Target, a DUF6879 domain-containing protein from Streptomyces: MEPWTRLIRRVTGEGKTVRRVRVVTEPHTPYIQWEHTTTALDEEAGEEIRWLPRHRLPESITFPVGGNDWWLYDDRLLAVGHFGPDGRVLGSELIEDPDTVAECVRLRDLLWSAAIPHPEYKP

Starting design, a 63-residue minibinder: MRKEDRVFVPPGMSREELKEIVKDIPVTDVDEIEELDPPGGESRKILRELQIILLELMEENNQ

Structure prediction before any mutation:
Amino acid sequence: MEPWTRLIRRVTGEGKTVRRVRVVTEPHTPYIQWEHTTTALDEEAGEEIRWLPRHRLPESITFPVGGNDWWLYDDRLLAVGHFGPDGRVLGSELIEDPDTVAECVRLRDLLWSAAIPHPEYKP
Amino acid sequence: MRKEDRVFVPPGMSREELKEIVKDIPVTDVDEIEELDPPGGESRKILRELQIILLELMEENNQ
Repeated sequence: MEPWTRLIRRVTGEGKTVRRVRVVTEPHTPYIQWEHTTTALDEEAGEEIRWLPRHRLPESITFPVGGNDWWLYDDRLLAVGHFGPDGRVLGSELIEDPDTVAECVRLRDLLWSAAIPHPEYKP
Repeated sequence: MRKEDRVFVPPGMSREELKEIVKDIPVTDVDEIEELDPPGGESRKILRELQIILLELMEENNQ
């Protein structure tokens, strides 16, 4: 069992929520096609996953941390992944600044509300 | 977190170093936003490994 799905089964079994919005450009690349095919495994572990085609994003949205991959833990801790132009992970930032976290909380709520539940997403 | 409101974590930071950074942060719920079409692809698993460690550590802080 993959370490991530093992952890997700445990924490969601304890009543925690783990949710993910996957922002993508359509039409899908082979990488994204593979990710779409395998997403059901994460959902079977208890993760709630939605898809957001980039053309559905409001043009006025600015990600306060540069539009990279990011995580919110209990609306208190923000973890931001940074990629170089070649796709290499440069590292991660851990942020507890309340104003930055609050902006990301509002953005998370908007993105989650706009995103399409995985079972309903038929690219 | 420690004294700083922002801390940079390079790839490969040890679990022990991460534990010190988040020692006062208990967590129960997680939300993730990921952009799949920018560069990153398979290298995203490095971030995933970090998130596994962080969630485990923050759960230990709930004790």

The site spans the target's β-strands and neighboring helices. In the starting design, a short binder strand pairs with target Ser92 and Leu94, and a longer one runs between target Arg19–Val23 and Trp70–Leu72. A binder helix lies across target Trp4, Leu7, Trp71, Tyr73 and Phe83.

All structures are predicted, and every effect is computed from the modelled interface rather than measured. Each mutant is built on and compared with the template, the best design up to that point.

## Mutant 1: V22F and D37L

Swapped into the starting design, V22F and D37L greatly impair predicted binding. Binder Val22 only grazes target Leu94, whereas phenylalanine rests against both Leu77 and Leu94. Binder Asp37 hydrogen-bonds to target Thr25 and forms a salt bridge with Arg54, and leucine can do neither. The polar losses may outweigh the added packing, but the swaps are not separated. Neither is kept.

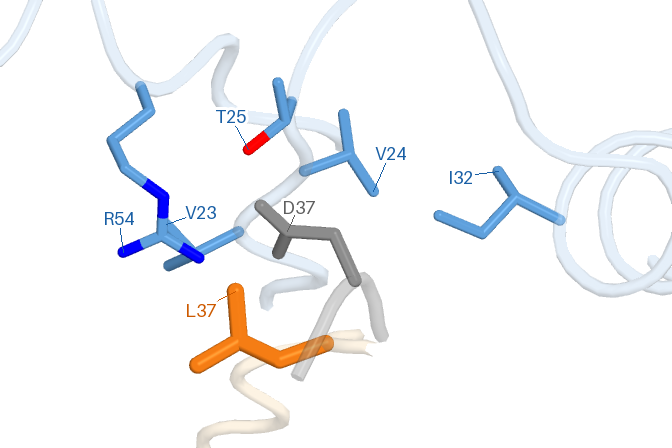
D37L near target Val24, Thr25 and Arg54, with the old side chain in gray, the new in orange and target residues in blue. The close-ups each come from a single predicted structure, whose polar contacts are dashed; the description keeps to bonds found in a majority of the models.

## Mutant 2: L54I

If you make L54I, predicted binding goes down sharply. Binder residue 54, in the helix, trades its contact with target Leu94 for one with Tyr73. Isoleucine is just as hydrophobic as leucine, so its shape or lower helix propensity may be responsible. The template keeps Leu54.

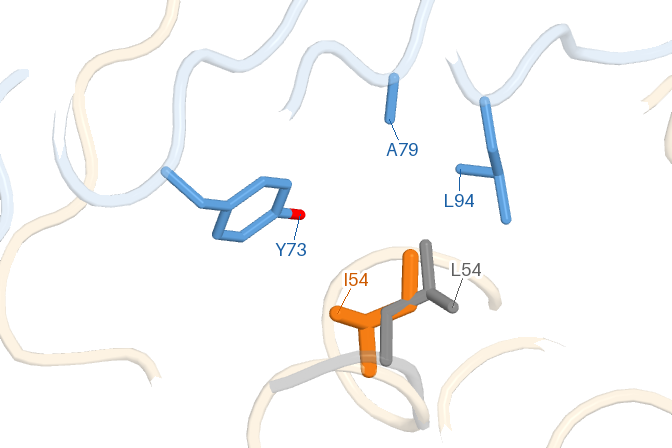
L54I with target Tyr73, Ala79 and Leu94.

## Mutant 3: L55Y

The predicted affinity of L55Y, set against the template, comes out ahead. Leu55 of the binder helix touches only target Leu7. Tyrosine keeps that contact and also reaches Trp4, Trp71 and Tyr73. Its ring probably fills an aromatic hollow between the target's helix and sheet that leucine leaves partly empty. This mutant becomes the template.

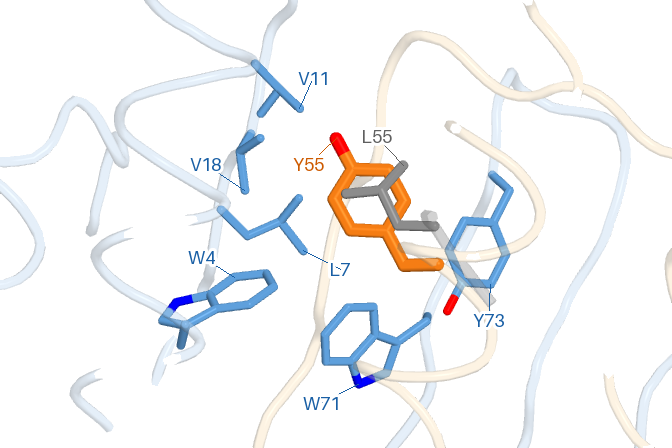
L55Y among target Trp4, Leu7, Trp71 and Tyr73.

## Mutant 4: Q51L

Grafting Q51L onto the template greatly loosens its modelled grip on the target. Binder Gln51, a helical turn from Tyr55, lies against target Trp71 and Ala79 and hydrogen-bonds to Ser92. Leucine turns toward Trp4, Trp71 and Tyr73 and gives up that bond. Despite the aromatic surroundings, the position appears to need a polar tip, and Gln51 stays.

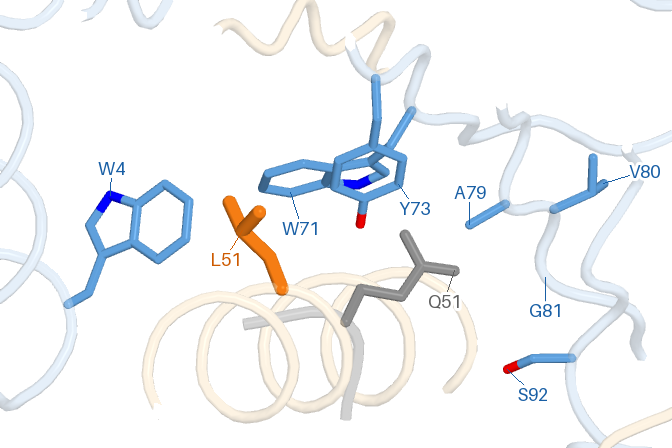
Q51L with target Trp4, Trp71, Tyr73, Ala79 and Ser92.

## Mutant 5: D37L and I52A

In silico, affinity with D37L and I52A declines steeply relative to the template. The binder can no longer be placed reliably, so its new contacts are unknown. Leucine removes the carboxylate that engages target Thr25 and Arg54, while alanine shortens the side chain that meets target Trp4. Both mutants carrying D37L fare badly, which casts suspicion on it without isolating it. Both swaps are dropped.

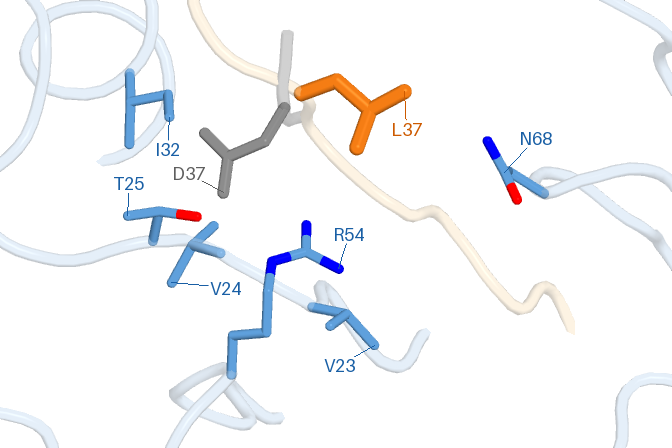
D37L with target Val24, Thr25, Arg54 and Asn68.

## Mutant 6: V9R

Swapped into the template, V9R severely impairs computed binding. On the binder's short strand, Val9 pairs with the backbone of target Ser92 and leans its side chain on Leu94. Arginine preserves the backbone pairing but loses the side-chain contact. A long, charged residue probably fits poorly in this nonpolar spot, and valine is retained.

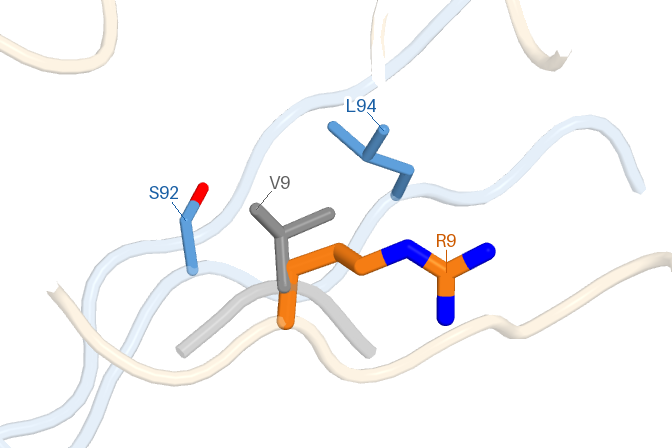
V9R beside target Ser92 and Leu94.

## Mutant 7: F8P and R44D

If you make F8P and R44D, expected binding falls a long way. No dependable bound arrangement emerges. Binder Phe8 normally covers target Leu90 through Glu93, and proline both removes the ring and tends to disrupt strands. Binder Arg44 forms a salt bridge with target Asp69, which an aspartate would repel. Either swap could explain the loss, and neither is carried forward.

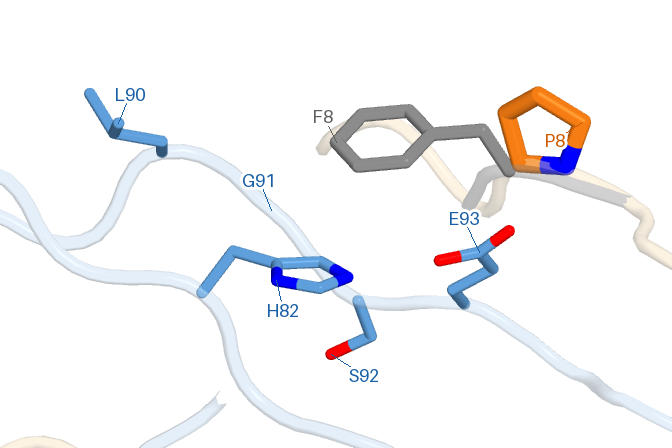
F8P with target Leu90, Gly91, Ser92 and Glu93.

## Mutant 8: V30E

The predicted affinity of V30E comes out far behind that of the template. Val30, on the binder's long strand, makes backbone hydrogen bonds with target Thr17 and Arg19 and nestles against Val18, Trp71 and Tyr73. The mutant's position on the target is uncertain, but forcing a carboxylate into this hydrophobic cluster is a likely cause. Val30 stays.

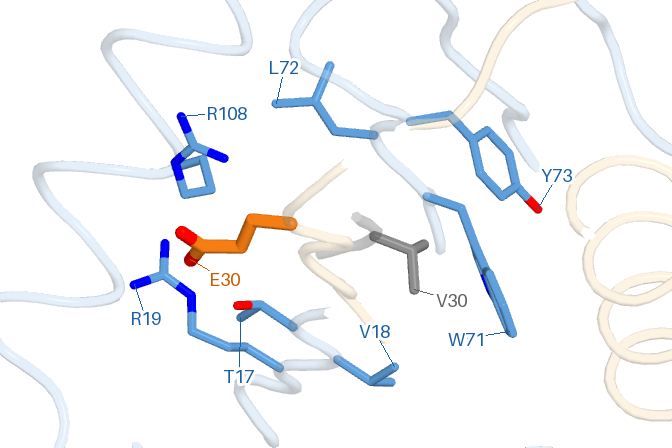
V30E laid onto the template's pose, near target Val18, Trp71 and Tyr73.

## Mutant 9: P10N

Grafting P10N onto the template leaves its predicted grip essentially unchanged. Proline and asparagine alike only brush target Leu90 and Gly91 from this binder loop, which suggests that the side chain contributes little to the interface. The template keeps proline.

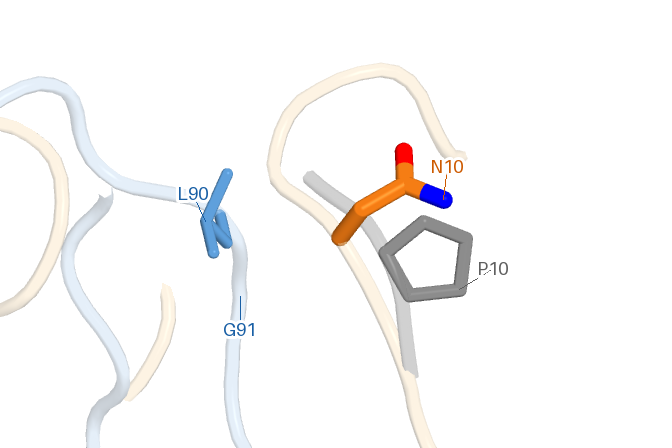
P10N near target Leu90 and Gly91.

## Mutant 10: E4P and P26S

In silico, affinity with E4P and P26S improves over the template. Binder residue 4 makes no consistent target contact as either glutamate or proline. Binder Pro26 skims target Asp74 and Arg76, whereas Ser26 hydrogen-bonds to Arg76 through its backbone. A more flexible loop may allow that bond, though an indirect contribution from Pro4 cannot be excluded. Both swaps enter the template.

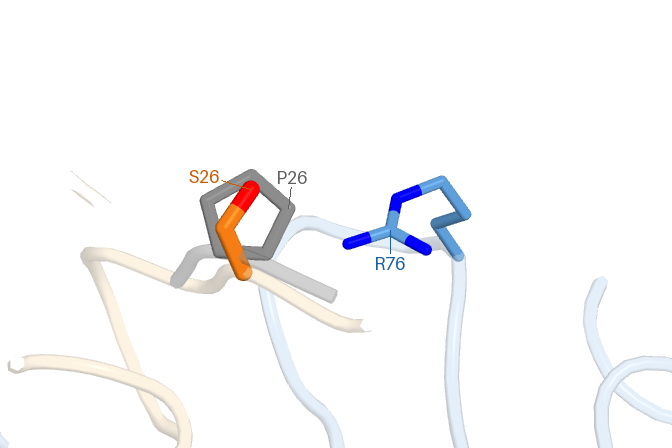
P26S beside target Arg76.

## Mutant 11: I33K

Swapped into the template, I33K greatly impairs modelled binding. Ile33, on the binder's long strand, pairs with the backbone of target Trp70 and sits among the side chains of Val21, Trp70 and Leu111. With lysine, the prediction settles on no trustworthy complex. As at binder position 30, a charge probably cannot be accommodated in a hydrophobic pocket, and the swap is discarded.

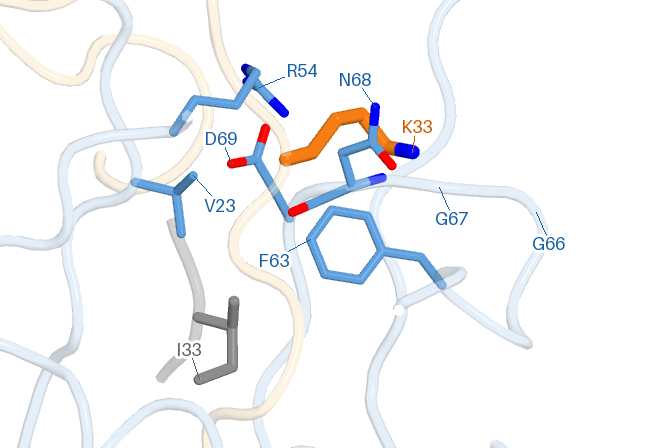
I33K laid onto the template's pose, near target Val23, Arg54, Asn68 and Asp69.

## Mutant 12: P39I and Q51L

If you make P39I and Q51L, predicted binding goes down drastically. In the template, binder Pro39 touches target Phe83 and Gln51 hydrogen-bonds to target Ser92; the mutant's contacts cannot be determined reliably. Because Q51L is very costly alone, it could account for the result, leaving the effect of P39I unknown. The template is unchanged.

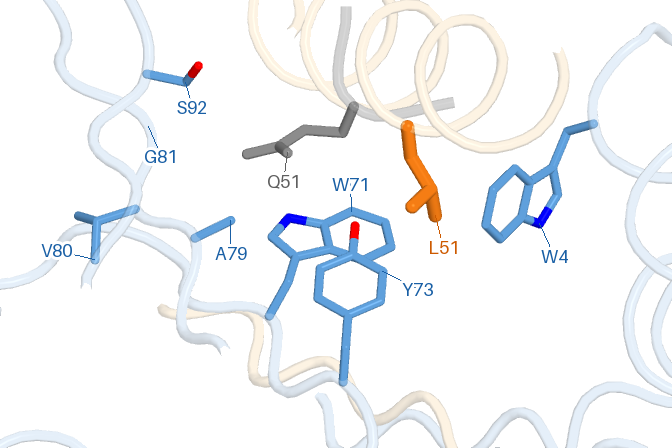
Q51L with target Trp71, Tyr73, Ala79 and Ser92.

## Mutant 13: V27M and G40W

The computed affinity with V27M and G40W comes out far behind the template's. Binder Met27 keeps valine's contact with target Tyr73 and adds a backbone hydrogen bond to Asp74. Binder Gly40 has almost no contact, whereas tryptophan reaches target Phe83, Asp86 and Gly87. These gains do not explain the decline, although binder Val30 does lose touch with target Trp71. Neither swap is kept.

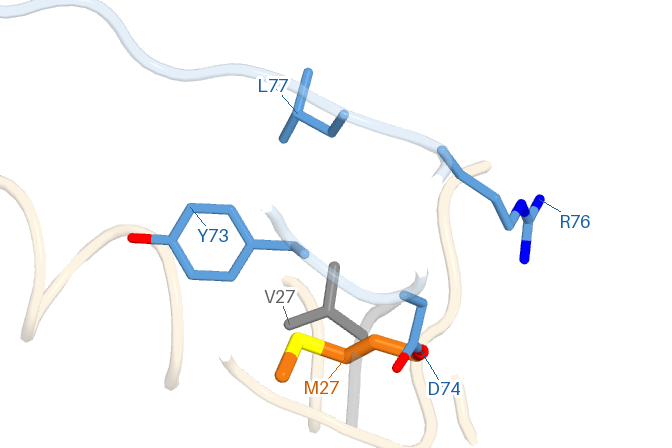
V27M with target Tyr73, Asp74, Arg76 and Leu77.

## Mutant 14: E32I and P39I

Grafting E32I and P39I onto the template improves its predicted grip. Glu32, on the binder's long strand, forms a salt bridge with target Arg20 and a hydrogen bond with Trp71, but lies near the like-charged Glu47. Isoleucine gives up these polar interactions, keeps the backbone pairing and the packing against Arg20 and Trp71, and reaches target Trp4. Binder residue 39 touches target Phe83 before and after.

Better hydrophobic packing and relief of repulsion at position 32 are plausible causes, but the credit belongs to the pair. Both swaps join the template.

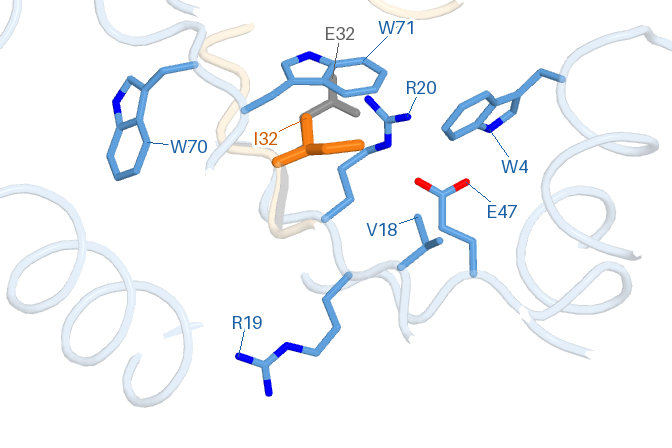
E32I with target Trp4, Arg20, Glu47 and Trp71.

## Mutant 15: L54Y and M58L

In silico, affinity with L54Y and M58L drops far below the template's. In this template, binder Leu54 sits only lightly against target Ser92 and Leu94, and tyrosine engages them more fully. Binder Leu58 meets target Tyr73 and Leu77, as methionine does. Binder Val9 loses its contact with target Leu94, perhaps through crowding, but the contacts offer no firm explanation. Both swaps are left out.

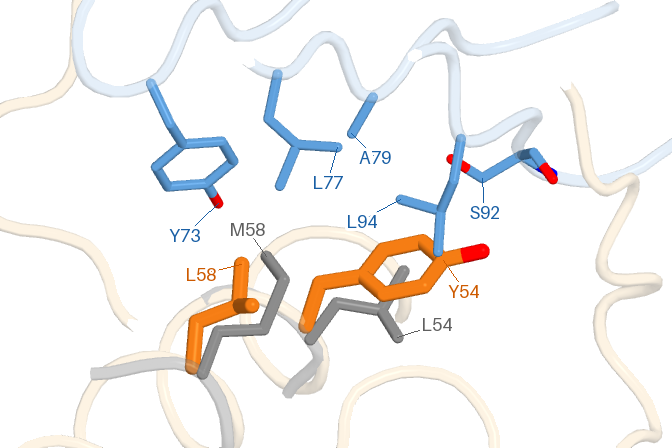
L54Y and M58L with target Tyr73, Leu77, Ser92 and Leu94.

## Mutant 16: E35D

Swapped into the template, E35D does not appreciably alter predicted binding. At the end of the binder's long strand, aspartate loses the backbone pairing with target Asn68 but keeps another hydrogen bond to it, along with the salt bridge to Arg54. Either acid seems able to serve here, and glutamate stays.

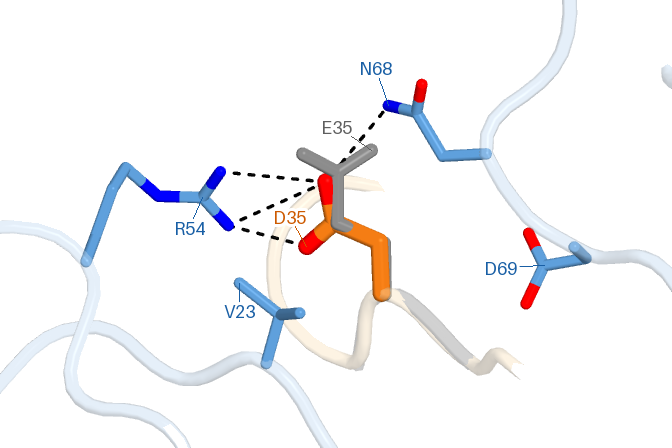
E35D with target Val23, Arg54, Asn68 and Asp69.

## Mutant 17: L54F and E56L

If you make L54F and E56L, modelled binding goes down. Binder residue 54 leaves target Ser92 and Leu94 for the hollow lined by Trp4, Leu7, Trp71 and Tyr73. Tyr55 occupies that hollow in the template, so the binder helix appears to have shifted. Binder Leu56 also lacks glutamate's contact with target Leu7. The swaps' separate effects are unknown, and neither is adopted.

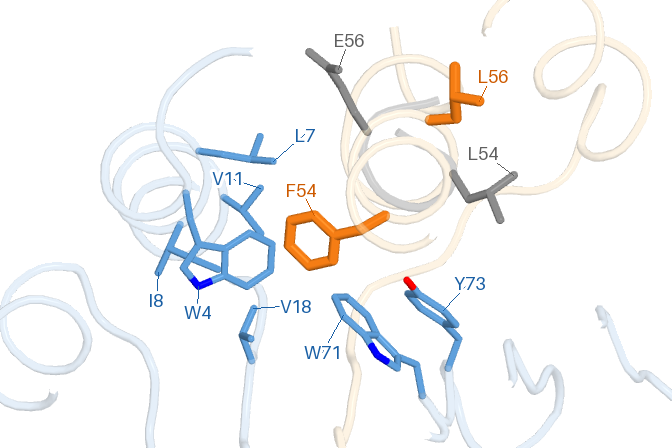
L54F and E56L, with the old binder laid onto the new pose, near target Trp4, Leu7, Trp71 and Tyr73.

## Final design and target preferences

The best design is mutant 14, which carries E4P, P26S, E32I, P39I and L55Y. It is predicted to bind far better than the starting design, with a confidently modelled interface.

Final sequence: MRKPDRVFVPPGMSREELKEIVKDISVTDVDIIEELDPIGGESRKILRELQIILYELMEENNQ

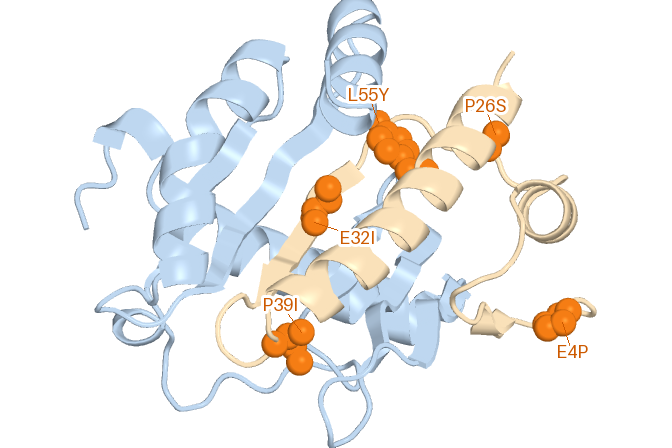
The final complex, with the target in pale blue, the binder in pale orange and side chains that differ from the start as orange spheres.

The predictions favor a binder that pairs its strands with the target's and fills the adjoining nonpolar pockets. These take binder Val9 against target Leu94, Val30 against Val18, Trp71 and Tyr73, and Ile33 against Val21, Trp70 and Leu111. An aromatic ring at binder position 55, among target Trp4, Leu7, Trp71 and Tyr73, gives the clearest single gain. Binder Ile32 and Ser26 are also favored, though each is tested only with a partner swap.

Polar groups are favored where they have partners: glutamine at binder position 51 for target Ser92, and either acid at position 35 for target Arg54. Paired swaps give weaker support for keeping binder Asp37 and Arg44. The predictions argue against charges at binder positions 9, 30 and 33, and against leucine at 51. They also favor keeping binder Leu54, since every mutant that replaces it fares worse, even those that add contacts.